# Design review: a nanobody against a cyanobacterial DUF433 protein

Target, a DUF433 domain-containing protein from Cyanophyceae: MTHQELETQLLALTPTEKAEAIQILTQTLNQGSYRITKTPGVCGSEACIANTRIPIWLLVESRRLGITEAQLLNDYPHISAADLVNAWAYANAHPEEIAAAIDKNEAA

Starting nanobody: QVQLQESGGGLVQAGGSLRLSCTTSGFTDSDKGMSWFRQAPGEEREFVGEIFWNVGLARYADSVKGRFTISRDNAKNTFYLQMNSLKTEDTAVYYCARDDVYTLTPDSERSDPWGQGTQVTVSS

Modelled complex:
């Protein structure tokens, strides 16, 4: 979906539908932050999928290296597609943090 | 239960190189972290680095960054620690470990039993 197509669809919503869409999007963004945690001493205290030792930088770098989302879900069968969406949202919201983590770990 | 065996240790002069091996007795699942630790006499066990088996990416302790590289060979169920530019401070018994990524286990702790390790001695 292009930016223009998305904008057209959003502007066509009724006021009630716009309020519901804002609530859904806000919950999804908060859910992403809620599901991404930094735990002291786990993976160098870097951001991970909650309750795991799967760092966000690893997922981002894996995708940049050509590993697909389907392959990531096969490789990590106990995480969900929602966990990946949350990871991408986190990375988009924290681009300098994730880039620094990649440099720190890949430049070893 | 998977068993891990370290090998490849020895005596080497500072500035030299050494490659350690860790062989597993079973197949390593795609969602495991495989790591190296070391312990010098009178010190606590220290995290060295970890490879995420499925993607082949690794992370390292600050003290070894740029000098050590972790790699894997899926066909042999083996992963390696390539140690370059060795310093006398790298003298220790080196251990490998396997960990489940679906836990909050700290870098300093692992749930699997430790093996015998392999001694690395770096002389000046």
């Amino acid at each position: 979906m292009t930016h223009q197509e998305l904008e057209t669809q959003l502007l066509a919503l009724t006021p009630t539908e716009k309020a519901e869409a804002i609530q859904i999007l806000t919950q999804t963004l908060n859910q992403g932050s809620y599901r991404i945690t930094k735990t002291p001493g786990v993976c160098g205290s870097e951001a991970c999928i909650a309750n795991t030792r799967i760092p966000i930088w690893l997922l981002v770098e894996s995708r940049r290296l050509g590993i697909t989302e389907a392959q990531l879900l096969n490789d990590y069968p106990h995480i969900s597609a929602a966990d990946l969406v949350n990871a991408w949202a986190y990375a988009n919201a924290h681009p300098e943090e994730i880039a620094a983590a990649i440099d720190k770990n890949e430049a070893a | 239960q998977v068993q891990l065996q370290e090998s490849g240790g020895g005596l080497v002069q500072a500035g030299g190189s050494l490659r350690l091996s860790c062989t597993t007795s079973g197949f390593t699942d795609s969602d495991k972290g495989m790591s190296w630790f070391r312990q010098a006499p009178g010190e606590e066990r220290e995290f060295v680095g970890e490879i995420f088996w499925n993607v082949g990416l690794a992370r390292y302790a600050d003290s070894v960054k740029g000098r050590f590289t972790i790699s894997r060979d899926n066909a042999k169920n083996t992963f390696y620690l390539q140690m370059n530019s060795l310093k006398t401070e790298d003298t220790a018994v080196y251990y490998c470990a396997r960990d489940d990524v679906y836990t909050l286990t700290p870098d300093s702790e692992r749930s699997d039993p430790w093996g015998q390790g392999t001694q690395v001695t770096v002389s000046s």

The site comprised a target loop at G41–G44, the stretch around target R53, a largely hydrophobic patch at target P55, W57 and L58, and an edge at target D75–H78. CDR2 covered the patch, CDR3 ran past target R53, and CDR1 reached the edge.

Numbering is sequential along each chain, without an antibody scheme, and residues belong to the binder unless marked as the target's. All structures and changes in binding were computed, not measured.

## The surroundings of target R53

Round 1 introduced R59I, D100E and V101Q, and predicted binding was far weaker. V101 had lain against target I54 and Y76 and made a backbone hydrogen bond with target R53; Q101 kept none of this. I59 traded target C43 and N105 for target R53, P55 and W57, E100 made no lasting contact, and the nanobody shifted.

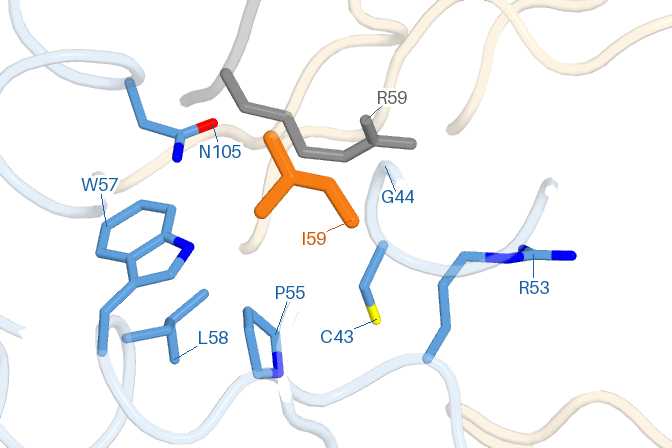
R59I near target C43, R53, W57 and N105, with the old side chain gray, the new one orange and target residues blue. Here and below, any dashes link polar atoms that lie close in one sampled model; the text follows the consensus of the predictions, so the two can differ.

With N54Q, R59K, D99I and Y102K, round 2 came out far behind in the prediction. K59 formed a salt bridge with target E46 and Q54 hydrogen-bonded to target D75 and Y76, but the pose moved. K102 retained only target H78, suggesting that lysine could not replace an aromatic ring against target I54 and Y76.

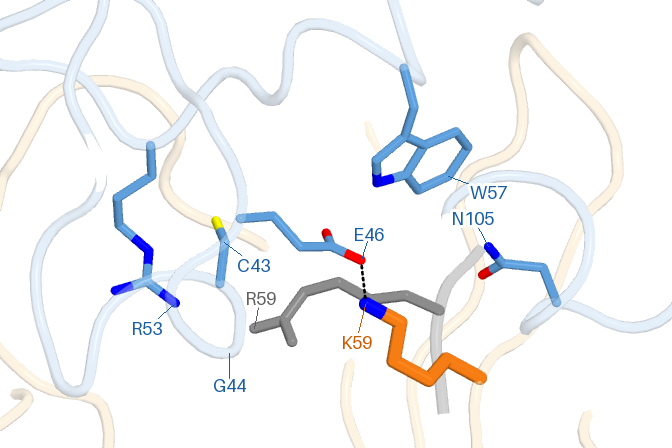
R59K with target E46, R53 and N105.

Round 3 combined N54Y, V55F, Y102W and L104H, and the modelled interaction got much weaker. Y54 and W102 touched more of the target, and H104 hydrogen-bonded to target T39. However, F55 left target L58, and S30 and D31 lost their hold on the edge. The bulkier rings may have disturbed the fit even while adding contacts.

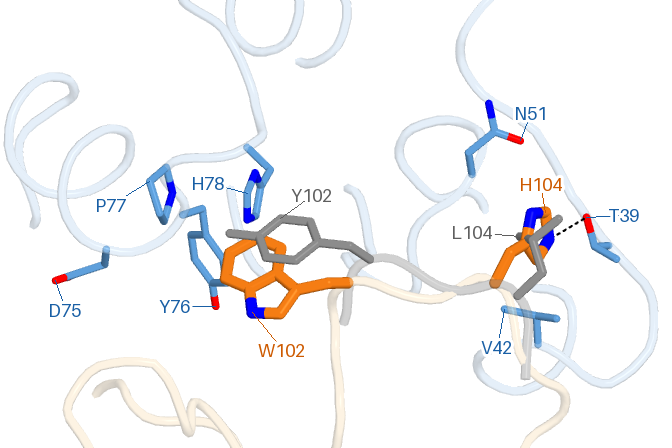
Y102W and L104H with target T39, N51, Y76 and H78.

S30T, D107G and R110K sharply reduced predicted binding in round 4. D107 had formed a salt bridge with target R53 and hydrogen bonds to the backbone of target G41, C43 and G44. Glycine lost them all, which was the likeliest cause, although T30 also dropped a hydrogen bond to target D75.

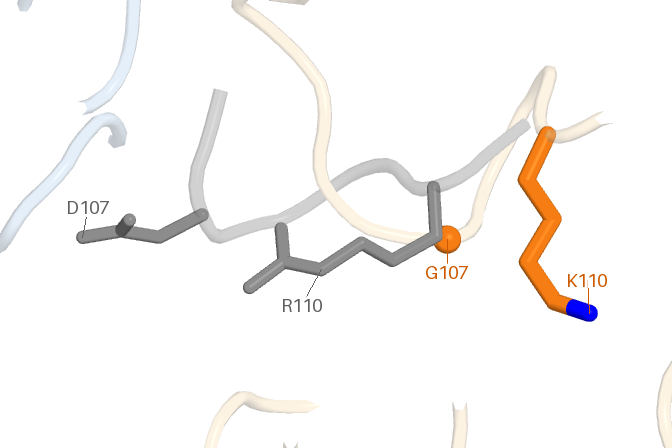
D107G and R110K, with the old binder laid onto the new pose.

Round 5 tried V101G and T105R, leaving predicted binding about unchanged. G101 only grazed target I54 and Y76, but Y102 took over the backbone hydrogen bond with target R53, perhaps compensating. Position 105 bonded to that arginine through its backbone, which R105 could still do. The starting design remained the incumbent.

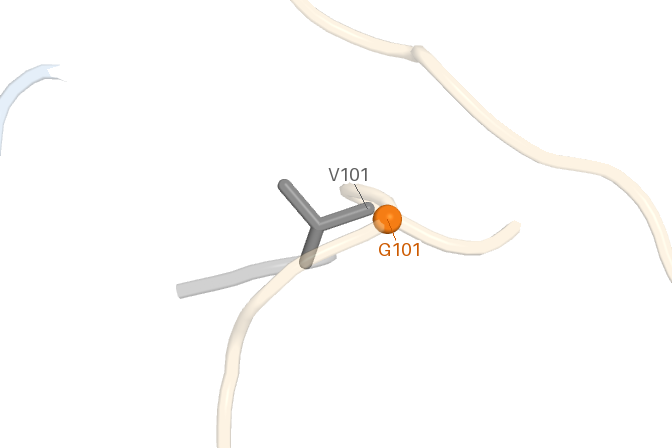
V101G, with the old binder superimposed on the new pose.

After N54D, A58V and D107M in round 6, predicted binding was far weaker. The nanobody could not be placed reliably, so any explanation rests on the old contacts. Methionine removed the charge facing target R53, while D54 would have set one acid beside another, target D75.

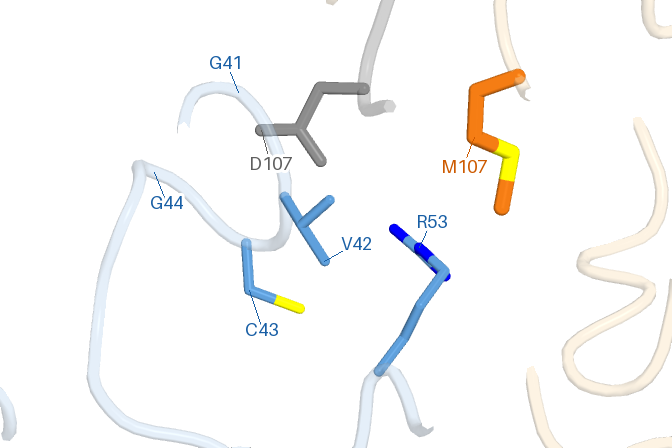
D107M laid onto the earlier design's pose, beside target G41–G44 and R53.

Round 7, with V55I, Y102R and D107I, also fell far behind in the prediction and gave no dependable placement. Isoleucine could not supply the polar side-chain bonds of D107, and arginine would have put a charge near target I54 and Y76. Either could have contributed.

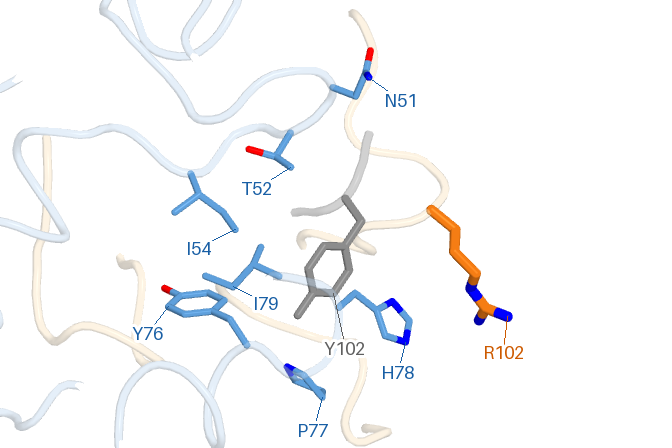
Y102R laid onto the earlier design's pose, near target I54, Y76 and H78.

## The hydrophobic patch and the flank at target N51

Round 8 brought F52W and D99N, and predicted binding was stronger. F52 had rested on target P55 and L58. The larger indole kept both, reached target C43 and W57, and hydrogen-bonded to the backbone of target R53. N99, like the aspartate, only brushed that arginine, so W52 was the probable contributor, though it was not tested alone. This design became the incumbent.

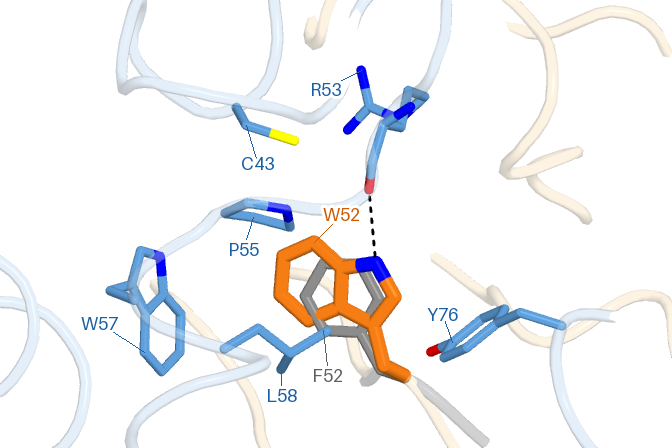
F52W among target C43, R53, P55, W57 and L58.

T103I and L104P made no clear difference to predicted binding in round 9 and were not kept. Position 103 stayed at the margin, while proline preserved the contact with target N51 and added target V42.

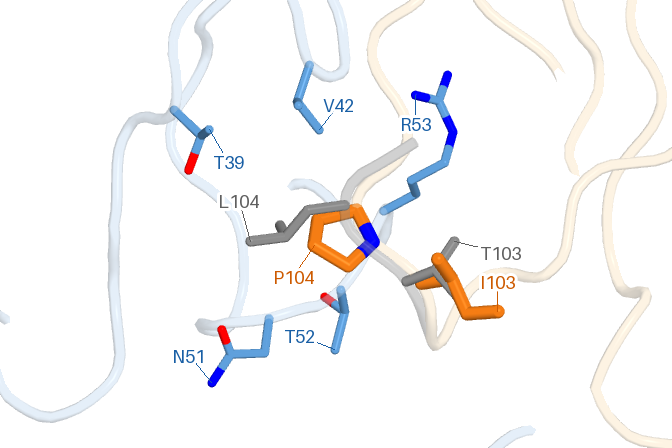
L104P and T103I near target V42, N51 and R53.

In round 10, W52Y, N54G, L104P and R110A weakened the modelled interaction. Tyrosine kept the hydrogen bond to target R53 but no longer reached target C43 or W57, and G54 nearly lost touch with the edge. P104 behaved as before and position 110 lay off the interface, which pointed to the reduced CDR2 packing.

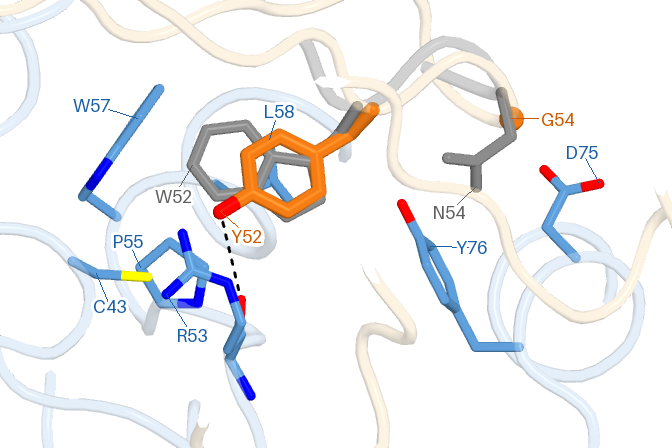
W52Y and N54G with target C43, R53, W57 and D75.

Round 11 paired T103R with D112G and came out about level in the prediction, so the incumbent stayed. Arginine skimmed target N51–R53 just as threonine had, and position 112 engaged the target in neither form. Y102 lost its hydrogen bond to target H78 at no evident cost.

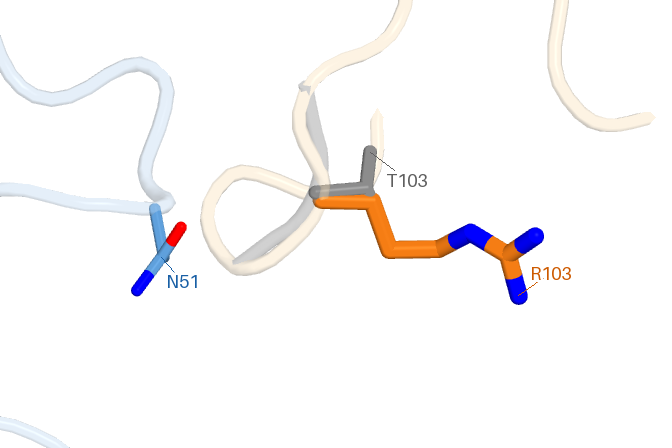
T103R beside target N51.

W52Y, D100M and L104T followed in round 12, and predicted binding was greatly reduced. This time Y52 held only target L58. The salt bridge from E50 to target R53 disappeared, and D107 loosened from target V42 and C43. M100 remained marginal and T104 kept target N51, again suggesting that tyrosine was a poor stand-in for the indole.

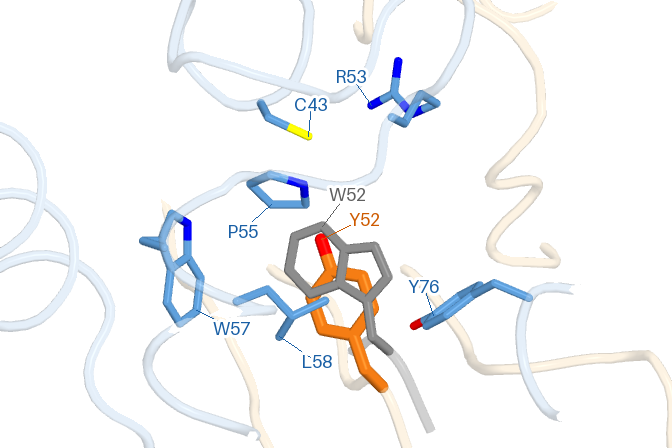
W52Y with target C43, P55, W57 and L58.

Round 13 made L57I and R59Y, and the modelled interaction became far weaker. I57 kept the leucine's partners and added target L65, while Y59 moved from target C43 to target W57. Although this removed a positive charge near target R53, both E50 and W52 lost their bonds to that arginine. The new shapes may have unsettled their neighbours.

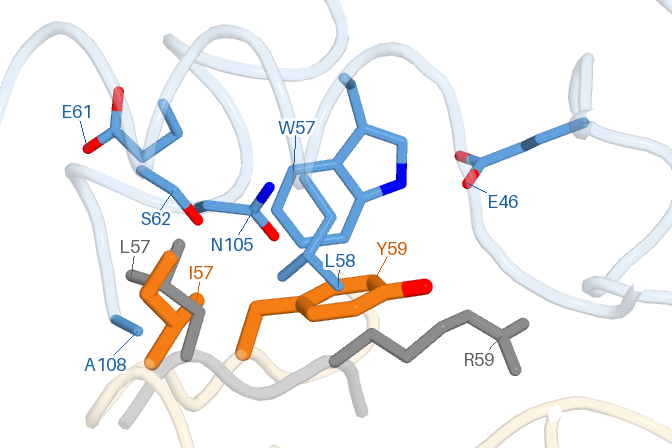
L57I and R59Y with target W57, L58, E61 and N105.

K32W, W52V and N54R put round 14 far behind in the prediction. R54 gained a salt bridge with target D75, but the small V52 touched only target W57. The nanobody shifted, W32 settled on target L58, and E50 parted from target R53, consistent with the loss of a central anchor.

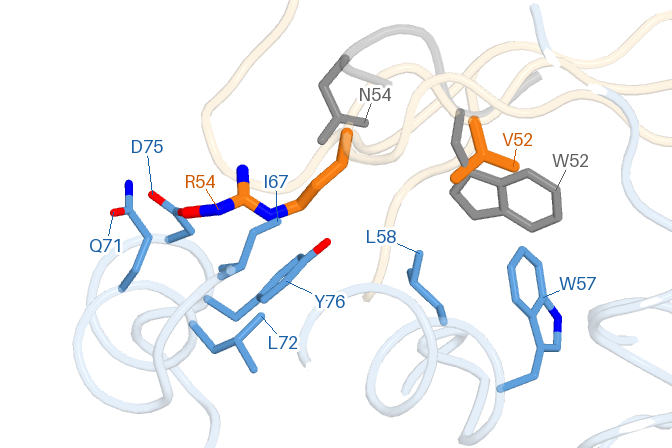
W52V and N54R near target W57, L58 and D75, with the old binder laid onto the new pose.

## The rim of the interface

Round 15 combined K32Y, N54A, T103R and L104P, and predicted binding improved. A54 still lay against target D75 and Y76, without the asparagine's hydrogen bonds, and Y32 gave up the lysine's contact with target Y76. R103 stayed marginal and P104 kept target N51. Elsewhere, Y102 regained target I54 and K65 its packing with target K104. The contacts did not clearly explain the gain, and all four substitutions were carried forward.

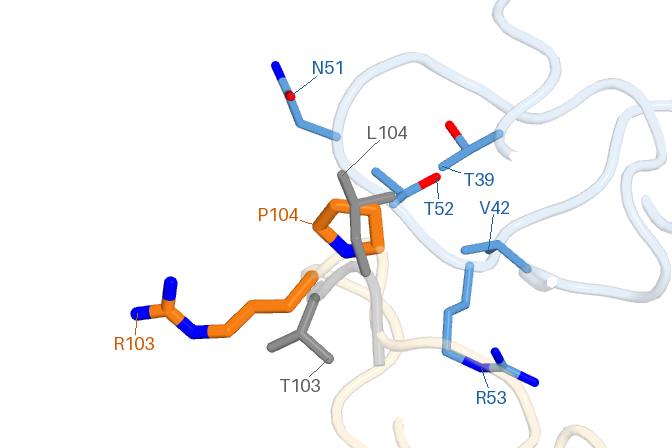
L104P and T103R near target V42, N51 and T52.

With D100Q and R103D in round 16, predicted binding was weaker. Both positions had only glancing contacts before and after, but D107 lost its hydrogen bonds to target C43 and G44, and Y102 left target I54. The altered charges may have acted indirectly, through the shape of CDR3.

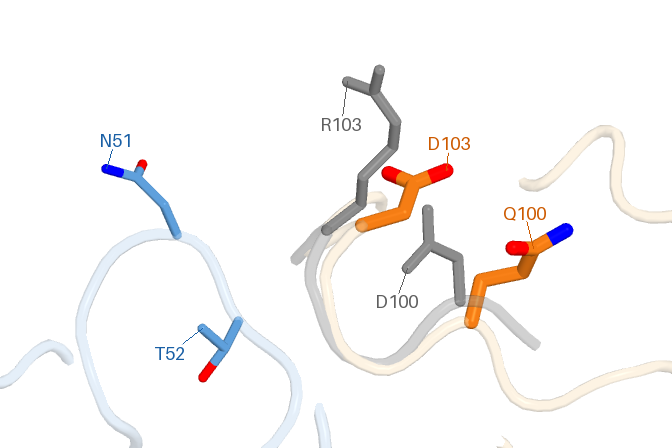
R103D and D100Q beside target N51 and T52.

Round 17 introduced W53A, R110A and D112G and came out ahead in the prediction, becoming the incumbent. All three substitutions shortened side chains, yet none of these positions held a persistent contact with the target before or after. The contacts therefore left the improvement unexplained.

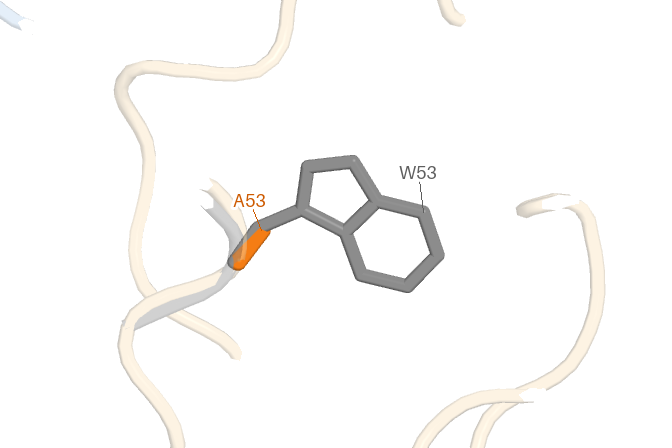
W53A, with no target residue close enough to be drawn.

## CDR3 between target Y76 and the G41–G44 loop

V101Y and Y102F reduced predicted binding in round 18. Y101 added hydrogen bonds to the backbone of target Y76 and H78. However, where Y102 had touched target I54, Y76, H78 and I79, F102 kept only the histidine. Crowding by the new ring or loss of the hydroxyl could have been responsible.

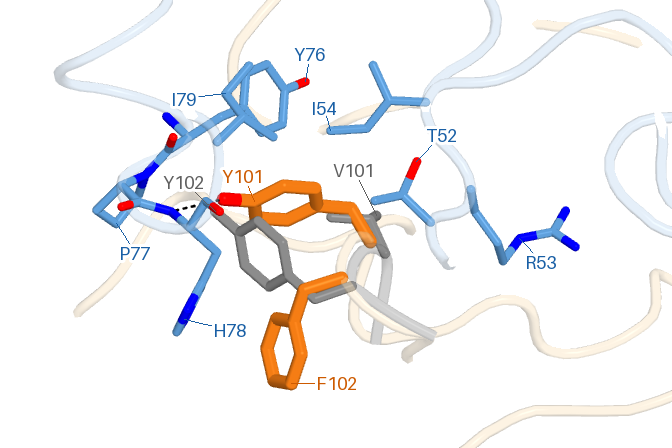
V101Y and Y102F among target I54, Y76, H78 and I79.

Round 19 tried V101L, T105E, P106Y and D107Q, and the modelled interaction got much weaker. L101 preserved the valine's contacts, but E105 and Y106 stood clear of the target and Y102 lost most of its packing. Q107 left the target loop and only grazed target R53, suggesting that a longer, neutral amide could not replace the carboxylate.

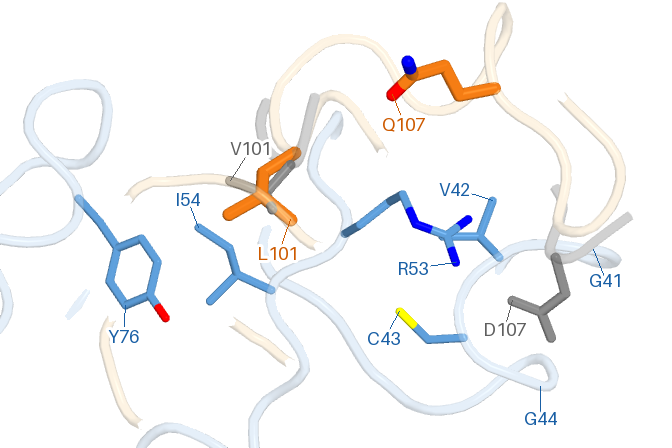
V101L and D107Q with target G41–G44, R53, I54 and Y76.

## The whole interface

The best design came from round 17: QVQLQESGGGLVQAGGSLRLSCTTSGFTDSDYGMSWFRQAPGEEREFVGEIWAAVGLARYADSVKGRFTISRDNAKNTFYLQMNSLKTEDTAVYYCARNDVYRPTPDSEASGPWGQGTQVTVSS

It carried K32Y, F52W, W53A, N54A, D99N, T103R, L104P, R110A and D112G. Its predicted binding was far stronger than that of the starting nanobody, and its interface was modelled with confidence.

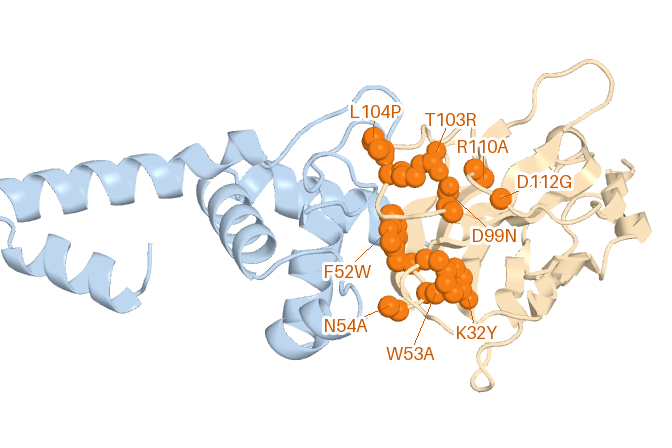
The final complex, with the target pale blue, the binder pale orange and side chains that differ from the start as orange spheres.

The predictions favored a binder organized around target R53, with salt bridges from E50 and D107 and backbone hydrogen bonds from positions 101 and 105. The short, acidic D107 also held the target G41–G44 loop, and every design that replaced it fell far behind, though always with other substitutions present.

On the hydrophobic patch they favored tryptophan at 52, which offered both a broad ring and a hydrogen-bond donor, alongside aliphatic V55 and L57 and the original R59. Against target I54 and Y76 they favored tyrosine at 102 beside a small residue at 101. Alanine sufficed at 54, and positions 103, 104, 110 and 112 tolerated some variation.

The predictions argued against neutralizing D107, shrinking W52, placing a positive charge at 102, or adding several bulky rings at once. New salt bridges and extra packing at the margins did not make up for disturbing the central contacts.